The target was 3-hydroxymyristoyl-(acyl carrier protein) dehydratase.

Target sequence: MHIKDTLPHRYPFLMIDKVTNVKQGESVTGYKLITNNEWFINDSQKHMPHMLIVEALAQLSAFVHISDSDGLGFLSSLDGVTFHEKAYPGDKLNLHYELTRNRRGFVLGKGTATVNNQPIVTIEKLLIYQTE

Starting nanobody sequence: EVQLVESGGGLVKPGGSLRLSCAASGFTFSNGLAAWFRQAPGKEREFVSAILFLGVTYYADSVKGRFTISRDNAKNSLYLQMNSLRAEDTAVYYCAASRLFLGASSATYWGQGTLVTVSS

Modelled complex:
């Protein structure tokens, strides 16, 4: 009982703990608190994998455009992805997504992830195709 | 609605192999995140393996080199190939999935599980 009640809301795929600011149609900011109990942290993996941080930025992008539809989107392409520093248990991973273009079902934006203002991941072009 | 159904569990001797399958309806594995978790009696559910949106895979240390996660987009199915099985691999194995982009549903979906028993 306790395990089921504790796990479903954090586990395993939600990579964002809080959305802190939404400028609708423009940008969104949030964060994840990285803990030692994350499924991706173990003896051979001491930092949050950069590709999971890319996933977190993609998840964050869903909050920037509150549309009148429940349409699904999927990641079409990534460009200009740079892996800078590493993020560790104990870090607050700050996440920012900025919409740059939204036309004909294609949603283009940029993503940044930082810890204490040090860049962890930057994405120059995150392209999502939205089916509605 | 989303349904995930695991199959392929059973009794196997140490050193043996099994292949687990997870069939989805109402959900497309190619558009989302998918993983296998397991729970032994009296223990917490633990991560086994995941496959992410660009096919990037992750494994728990305890299964690296022995287990392989994959998906078949044509059959809309997730697989876990388990080789060199050990007694400590005995557990109920669960398929889990979530959509990458939030739409009408943002929940994590879980199957009901399939039992794997590794015993002489």
């Amino acid at each position: 009982m306790h395990i089921k009640d504790t796990l479903p809301h954090r586990y395993p795929f939600l990579m964002i703990d809080k959305v802190t600011n939404v400028k609708q149609g423009e940008s969104v900011t949030g964060y994840k608190l990285i803990t030692n109990n994350e499924w991706f942290i173990n003896d051979s993996q001491k930092h949050m994998p950069h590709m999971l941080i890319v996933e977190a930025l993609a998840q964050l992008s869903a909050f920037v455009h509150i549309s009148d539809s429940d349409g699904l989107g999927f990641l079409s392409s990534l460009d200009g992805v740079t892996f800078h520093e590493k993020a560790y248990p104990g870090d607050k991973l700050n996440l920012h997504y900025e919409l740059t273009r939204n036309r004909r079902g294609f949603v283009l934006g940029k993503g940044t992830a930082t810890v204490n203002n040090q860049p962890i991941v930057t994405i120059e072009k995150l392209l999502i195709y939205q089916t509605e | 609605e989303v349904q995930l159904v695991e199959s392929g569990g059973g009794l196997v001797k140490p050193g043996g192999s099994l292949r687990l399958s997870c069939a989805a309806s109402g959900f497309t594995f190619s558009n989302g995140l998918a993983a296998w978790f397991r729970q032994a009696p009296g223990k917490e559910r633990e991560f086994v393996s995941a496959i992410l949106f660009l096919g990037v895979t992750y494994y728990a240390d305890s299964v690296k080199g022995r287990f392989t996660i994959s998906r078949d987009n044509a059959k809309n199915s997730l697989y876990l190939q388990m080789n060199s099985l050990r007694a400590e691999d005995t557990a109920v194995y669960y398929c889990a999935a979530s959509r990458l982009f939030l739409g009408a549903s943002s929940a994590t979906y879980w199957g009901q599980g399939t039992l794997v028993t590794v015993s002489s």

All structures and binding changes here were computed, not measured at the bench.

## Round 1: L54→A

By the model's reckoning, the L54→A variant bound about as well as the start, which remained the working design. This CDR2 leucine only grazed target M51 and L78, and alanine still grazed M51. Although the pose shifted, the side chain apparently had little to lose.

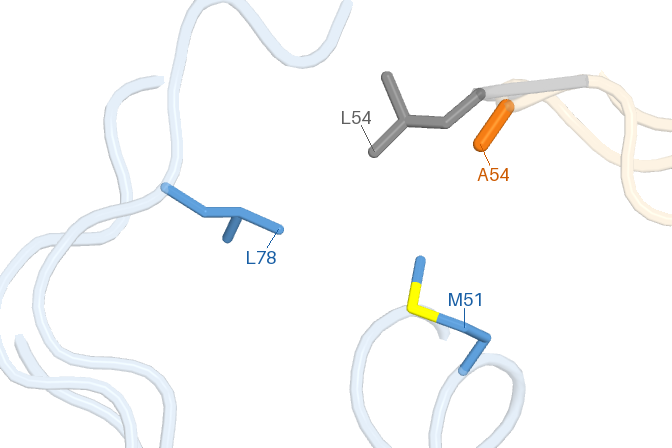
L54→A near target M51 and L78, with the old side chain gray, the new one orange and target residues blue. Here and below, any dashes link polar atoms that lie close in one sampled model; the text goes by what most predictions agree on, which may be fewer bonds.

## Round 2: L33→I + A104→I

In the L33→I + A104→I variant, the predicted interaction was preserved, and the working design stayed unchanged. In CDR1, I33 kept leucine's contact with target F13 but lost E55. In CDR3, position 104 traded a glancing contact with target D70 for one with I66. Binder L100 picked up target E55, so gains and losses may have cancelled.

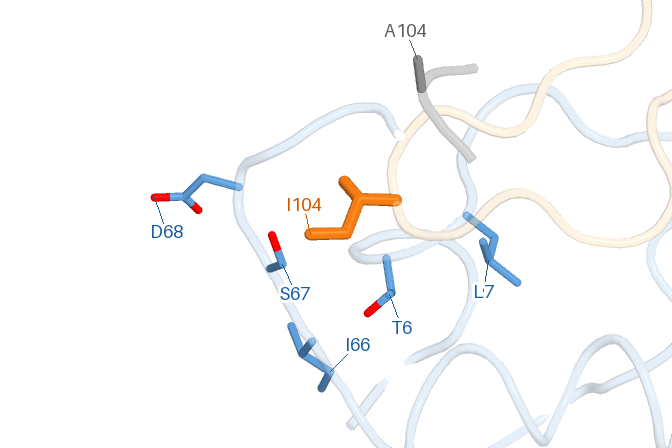
A104→I near target I66, S67 and D68, with the old binder overlaid on the new pose.

## Round 3: L33→W + A96→W

As far as predicted binding went, L33→W + A96→W was highly detrimental and was dropped. Both original residues had rested against target F13. Two tryptophans may have overcrowded that spot, but the variant could not be placed reliably, leaving no contacts to check.

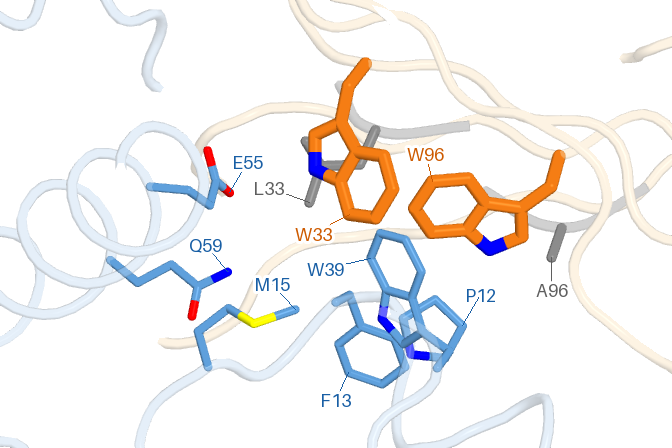
L33→W + A96→W, shown with target F13, W39 and E55.

## Round 4: F53→Y

The model rated F53→Y about level with the working design, so it was not kept. In CDR2, tyrosine retained phenylalanine's contacts with target E55 and L75 but lost M51. The added hydroxyl formed no hydrogen bond with the target, perhaps explaining the lack of benefit.

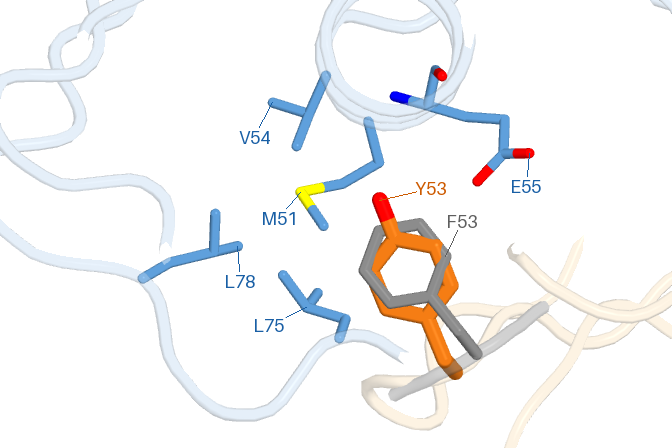
F53→Y beside target M51, E55 and L75.

## Round 5: L52→F + L100→Y

With L52→F + L100→Y, the predicted interaction was greatly strengthened, and this became the working design. Binder L52 had touched only the target's own L52, whereas phenylalanine also reached F13, W39 and E55. In CDR3, Y100 exchanged leucine's contact with target L75 for packing and a hydrogen bond with E55.

A ring plausibly filled the aromatic patch better, while a hydroxyl suited the carboxylate, but this round could not divide the credit.

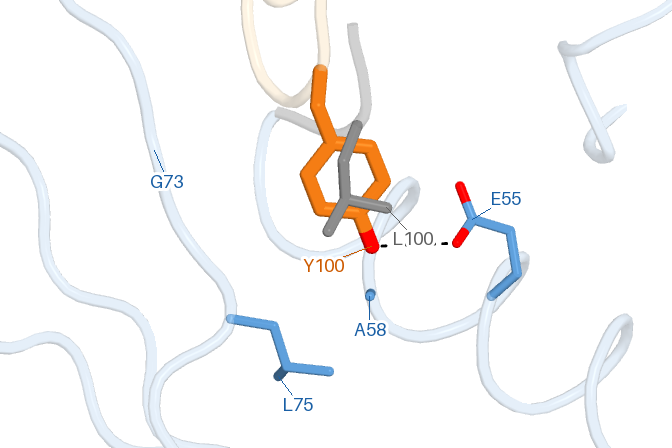
L100→Y among target E55, A58, G73 and L75.

## Round 6: A35→L

For modelled binding, A35→L was very harmful and was discarded. This CDR1 alanine had sat against target F13, and leucine added P12 and W39. However, the pose shifted, and binder F52 lost target F13, W39 and E55. The larger side chain seems to have competed with that ring for space.

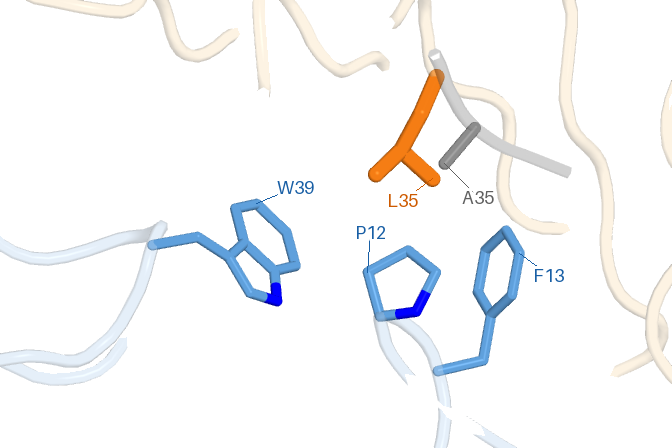
A35→L beside target P12, F13 and W39.

## Round 7: Y58→W

By the model's reckoning, Y58→W made a far weaker binder than the working design and was rejected. The CDR2 tyrosine had covered target W39, P49 and L52, while tryptophan met Q45 and P49 in an altered pose. Binder F52 lost target F13 and W39, and binder Y100 lost its hydrogen bond to target E55. The double ring was probably too bulky here.

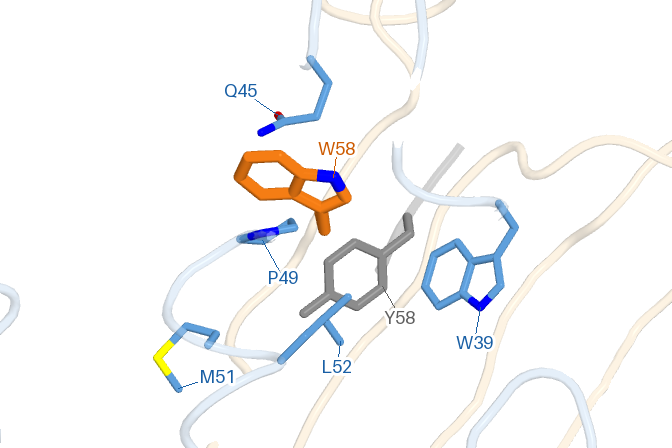
Y58→W with target W39, Q45, P49 and L52.

## Round 8: F53→H

In the F53→H variant, the computed interaction was strengthened, and the mutation was carried forward. Phenylalanine had contacted target V54, E55 and L75, while histidine kept only L75. Binder Y100 moved from target E55 to G73 and F74. A smaller, polar ring may suit this spot beside a carboxylate and strand backbone, though the contact changes alone did not explain the gain.

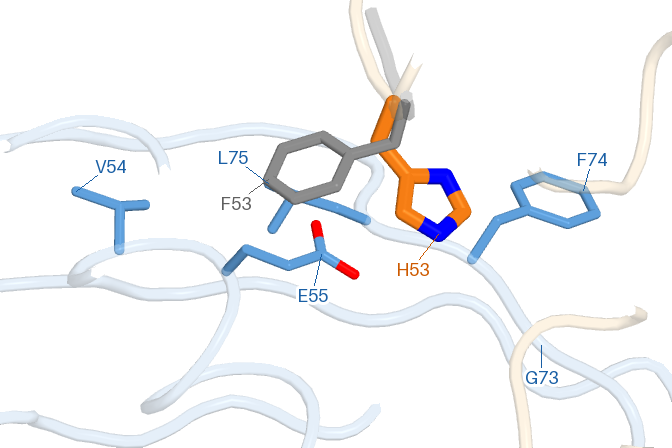
F53→H near target V54, E55 and L75.

## Round 9: F52→L + Y100→L

As for predicted binding, the reversion F52→L + Y100→L was strongly detrimental, so both aromatics stayed. Leucine at binder position 52 touched target M51 and L52 but gave up F13, W39 and E55. Binder L100 still found hydrophobic partners, but could not make tyrosine's hydrogen bonds to the backbone of target A58 and Q59. Either loss could have mattered.

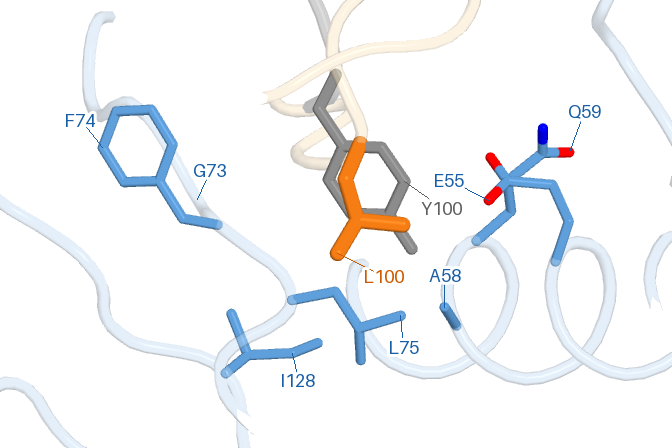
Y100→L among target A58, Q59, F74 and L75.

## Round 10: L33→Y + Y58→F

The model judged L33→Y + Y58→F a stronger binder, making it the new working design. Binder Y33 kept leucine's contact with target F13 and added hydrogen bonds to E55 and Q59. Binder F58 covered target W39, P49 and L52 just as tyrosine had. Elsewhere, binder H53 gained a hydrogen bond to the backbone of target L75.

Tyrosine's ring and hydroxyl looked well matched to the partly polar site at 33, although neither mutation was tested alone.

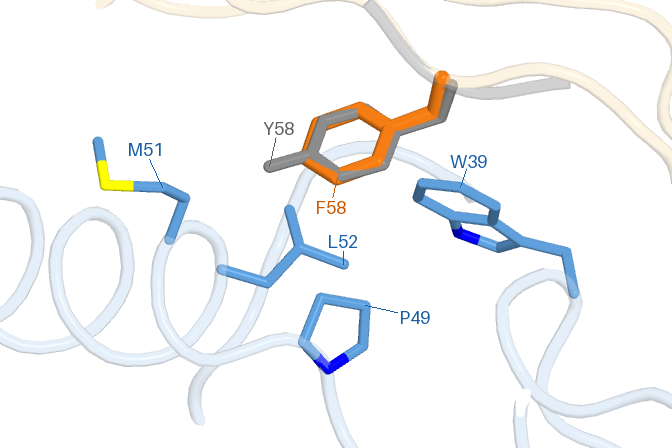
Y58→F against target W39, P49 and L52.

## Round 11: N31→R + H53→S

With N31→R + H53→S, the modelled interaction held steady, and the pair was not adopted. In CDR1, R31 touched target T131 in place of L72 and F74. Binder S53 lost histidine's hydrogen bonds to the target backbone, but still bonded to E55 and touched L75. A small polar residue could apparently do much of the same job.

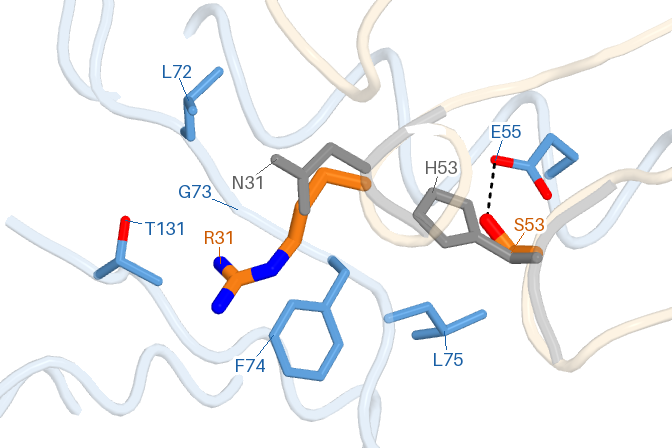
N31→R + H53→S with target E55, L72, F74, L75 and T131.

## Round 12: F52→N

In terms of expected binding, F52→N was severely detrimental and was dropped. Phenylalanine had spanned target F13, W39, L52 and E55, and the asparagine variant gave no trustworthy pose. A short amide presumably could not replace a ring in this largely hydrophobic patch.

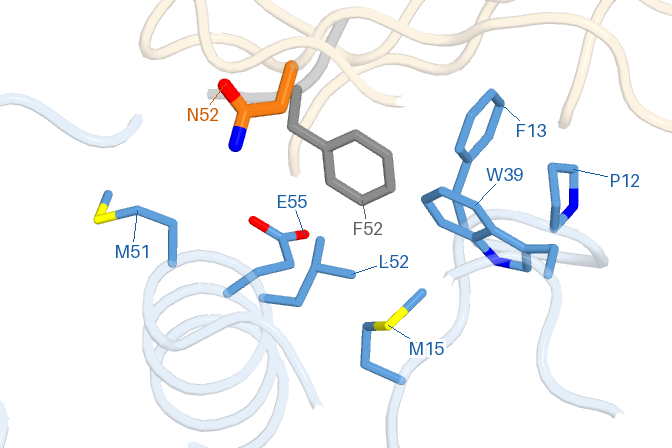
F52→N, shown with target F13, W39, L52 and E55.

## Round 13: T108→I

By the model's estimate, T108→I bound more weakly than the working design, so threonine stayed. This CDR3 residue had hydrogen-bonded to the backbone of target H9, R10 and Y11 while resting against R10, Y11 and F13. Isoleucine kept only the F13 contact. It is similarly branched but has no hydroxyl, which suggests that polar bonding held this loop.

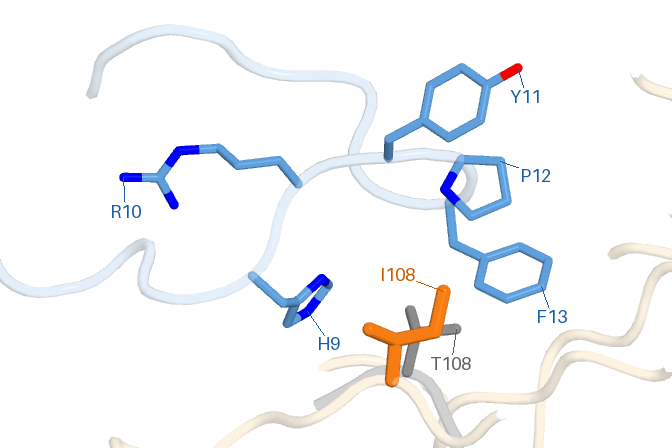
T108→I along the target loop from H9 to F13.

## Round 14: Y33→W + Y100→R

In the Y33→W + Y100→R variant, the predicted interaction was greatly weakened, and both tyrosines were retained. Binder W33 kept target F13 and E55 and added M15 and W39, but lost the Q59 hydrogen bond. Binder R100 touched target L75 instead of F74. The pose moved and binder F52 lost target F13, hinting at crowding, though arginine may share the blame.

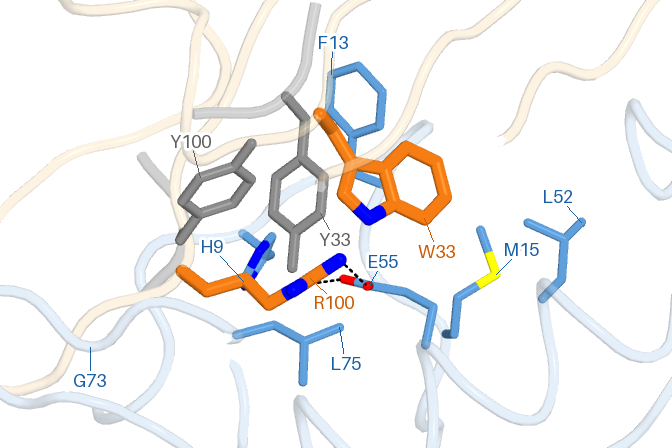
Y33→W + Y100→R near target F13, M15, E55 and L75.

## Round 15: A34→L + T108→L

As far as computed binding went, A34→L + T108→L was very damaging and was discarded. Binder position 34 only brushed target F13 either way. Binder L108 touched target H9 and F13 without any of threonine's hydrogen bonds, and the pose shifted. That loss echoed round 13, though extra bulk at 34 may also have disturbed the nanobody itself.

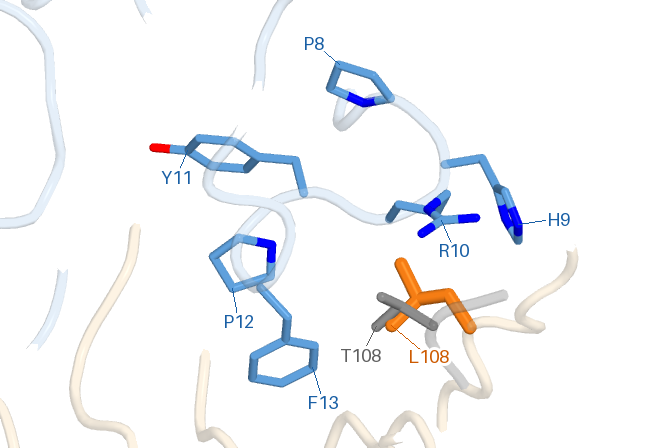
T108→L beside target H9, R10, Y11 and F13.

## Round 16: L54→G + A97→L

The model ranked L54→G + A97→L far below the working design, and neither mutation was kept. Binder G54 lost leucine's contact with target L75, while position 97 in CDR3 hardly reached F13 before or after. Binder H53 and F101 also lost packing against target E55 and A62, respectively. Added flexibility or internal crowding may have unsettled the loops, but the contacts could not say which.

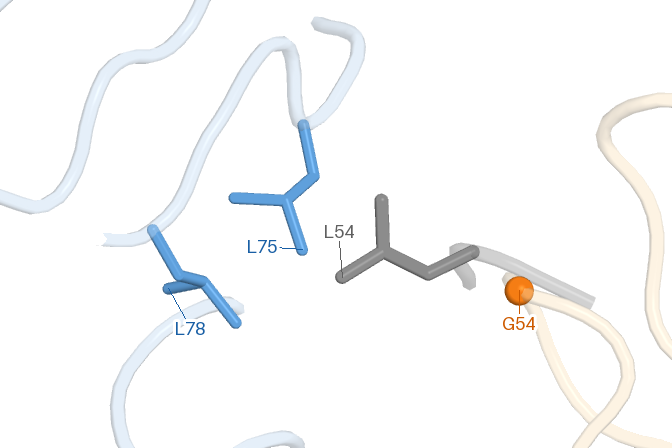
L54→G near target L75 and L78.

## What the predictions favored

The best design came from round 10 and carried L33→Y + L52→F + F53→H + Y58→F + L100→Y. It was predicted to bind far better than the start, with a confidently modelled interface.

Final sequence: EVQLVESGGGLVKPGGSLRLSCAASGFTFSNGYAAWFRQAPGKEREFVSAIFHLGVTFYADSVKGRFTISRDNAKNSLYLQMNSLRAEDTAVYYCAASRYFLGASSATYWGQGTLVTVSS

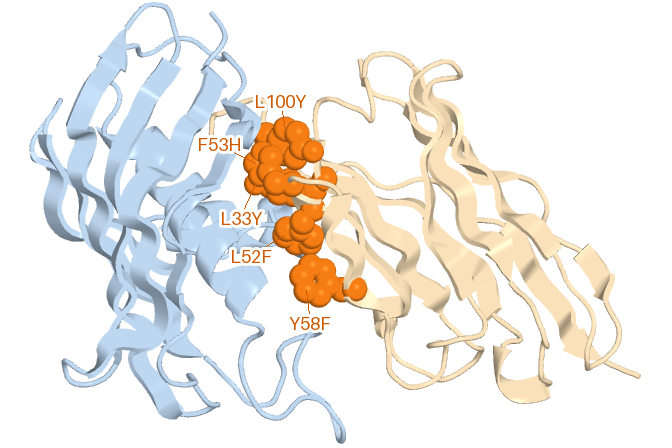
The final complex, with the target pale blue, the binder pale orange and side chains differing from the start as orange spheres.

The predictions favored single aromatic rings on the hydrophobic patch formed by target F13, W39, P49 and L52, supplied by binder F52 and F58. Alongside, they favored hydrogen-bonding side chains: binder Y33 for target E55 and Q59, a compact polar residue such as H53 for target E55 and the nearby strand, and T108 for the backbone of target H9 to Y11. Tyrosine was also preferred at binder position 100, though it was only ever changed in pairs.

They argued against removing the binder's ring at 52 or hydroxyl at 108, and against leucine at 35 or tryptophan at 58. Both pairs containing W33 fared badly too. Extra bulk was best avoided wherever it pushed binder F52 off target F13, even when the larger residue gained contacts of its own.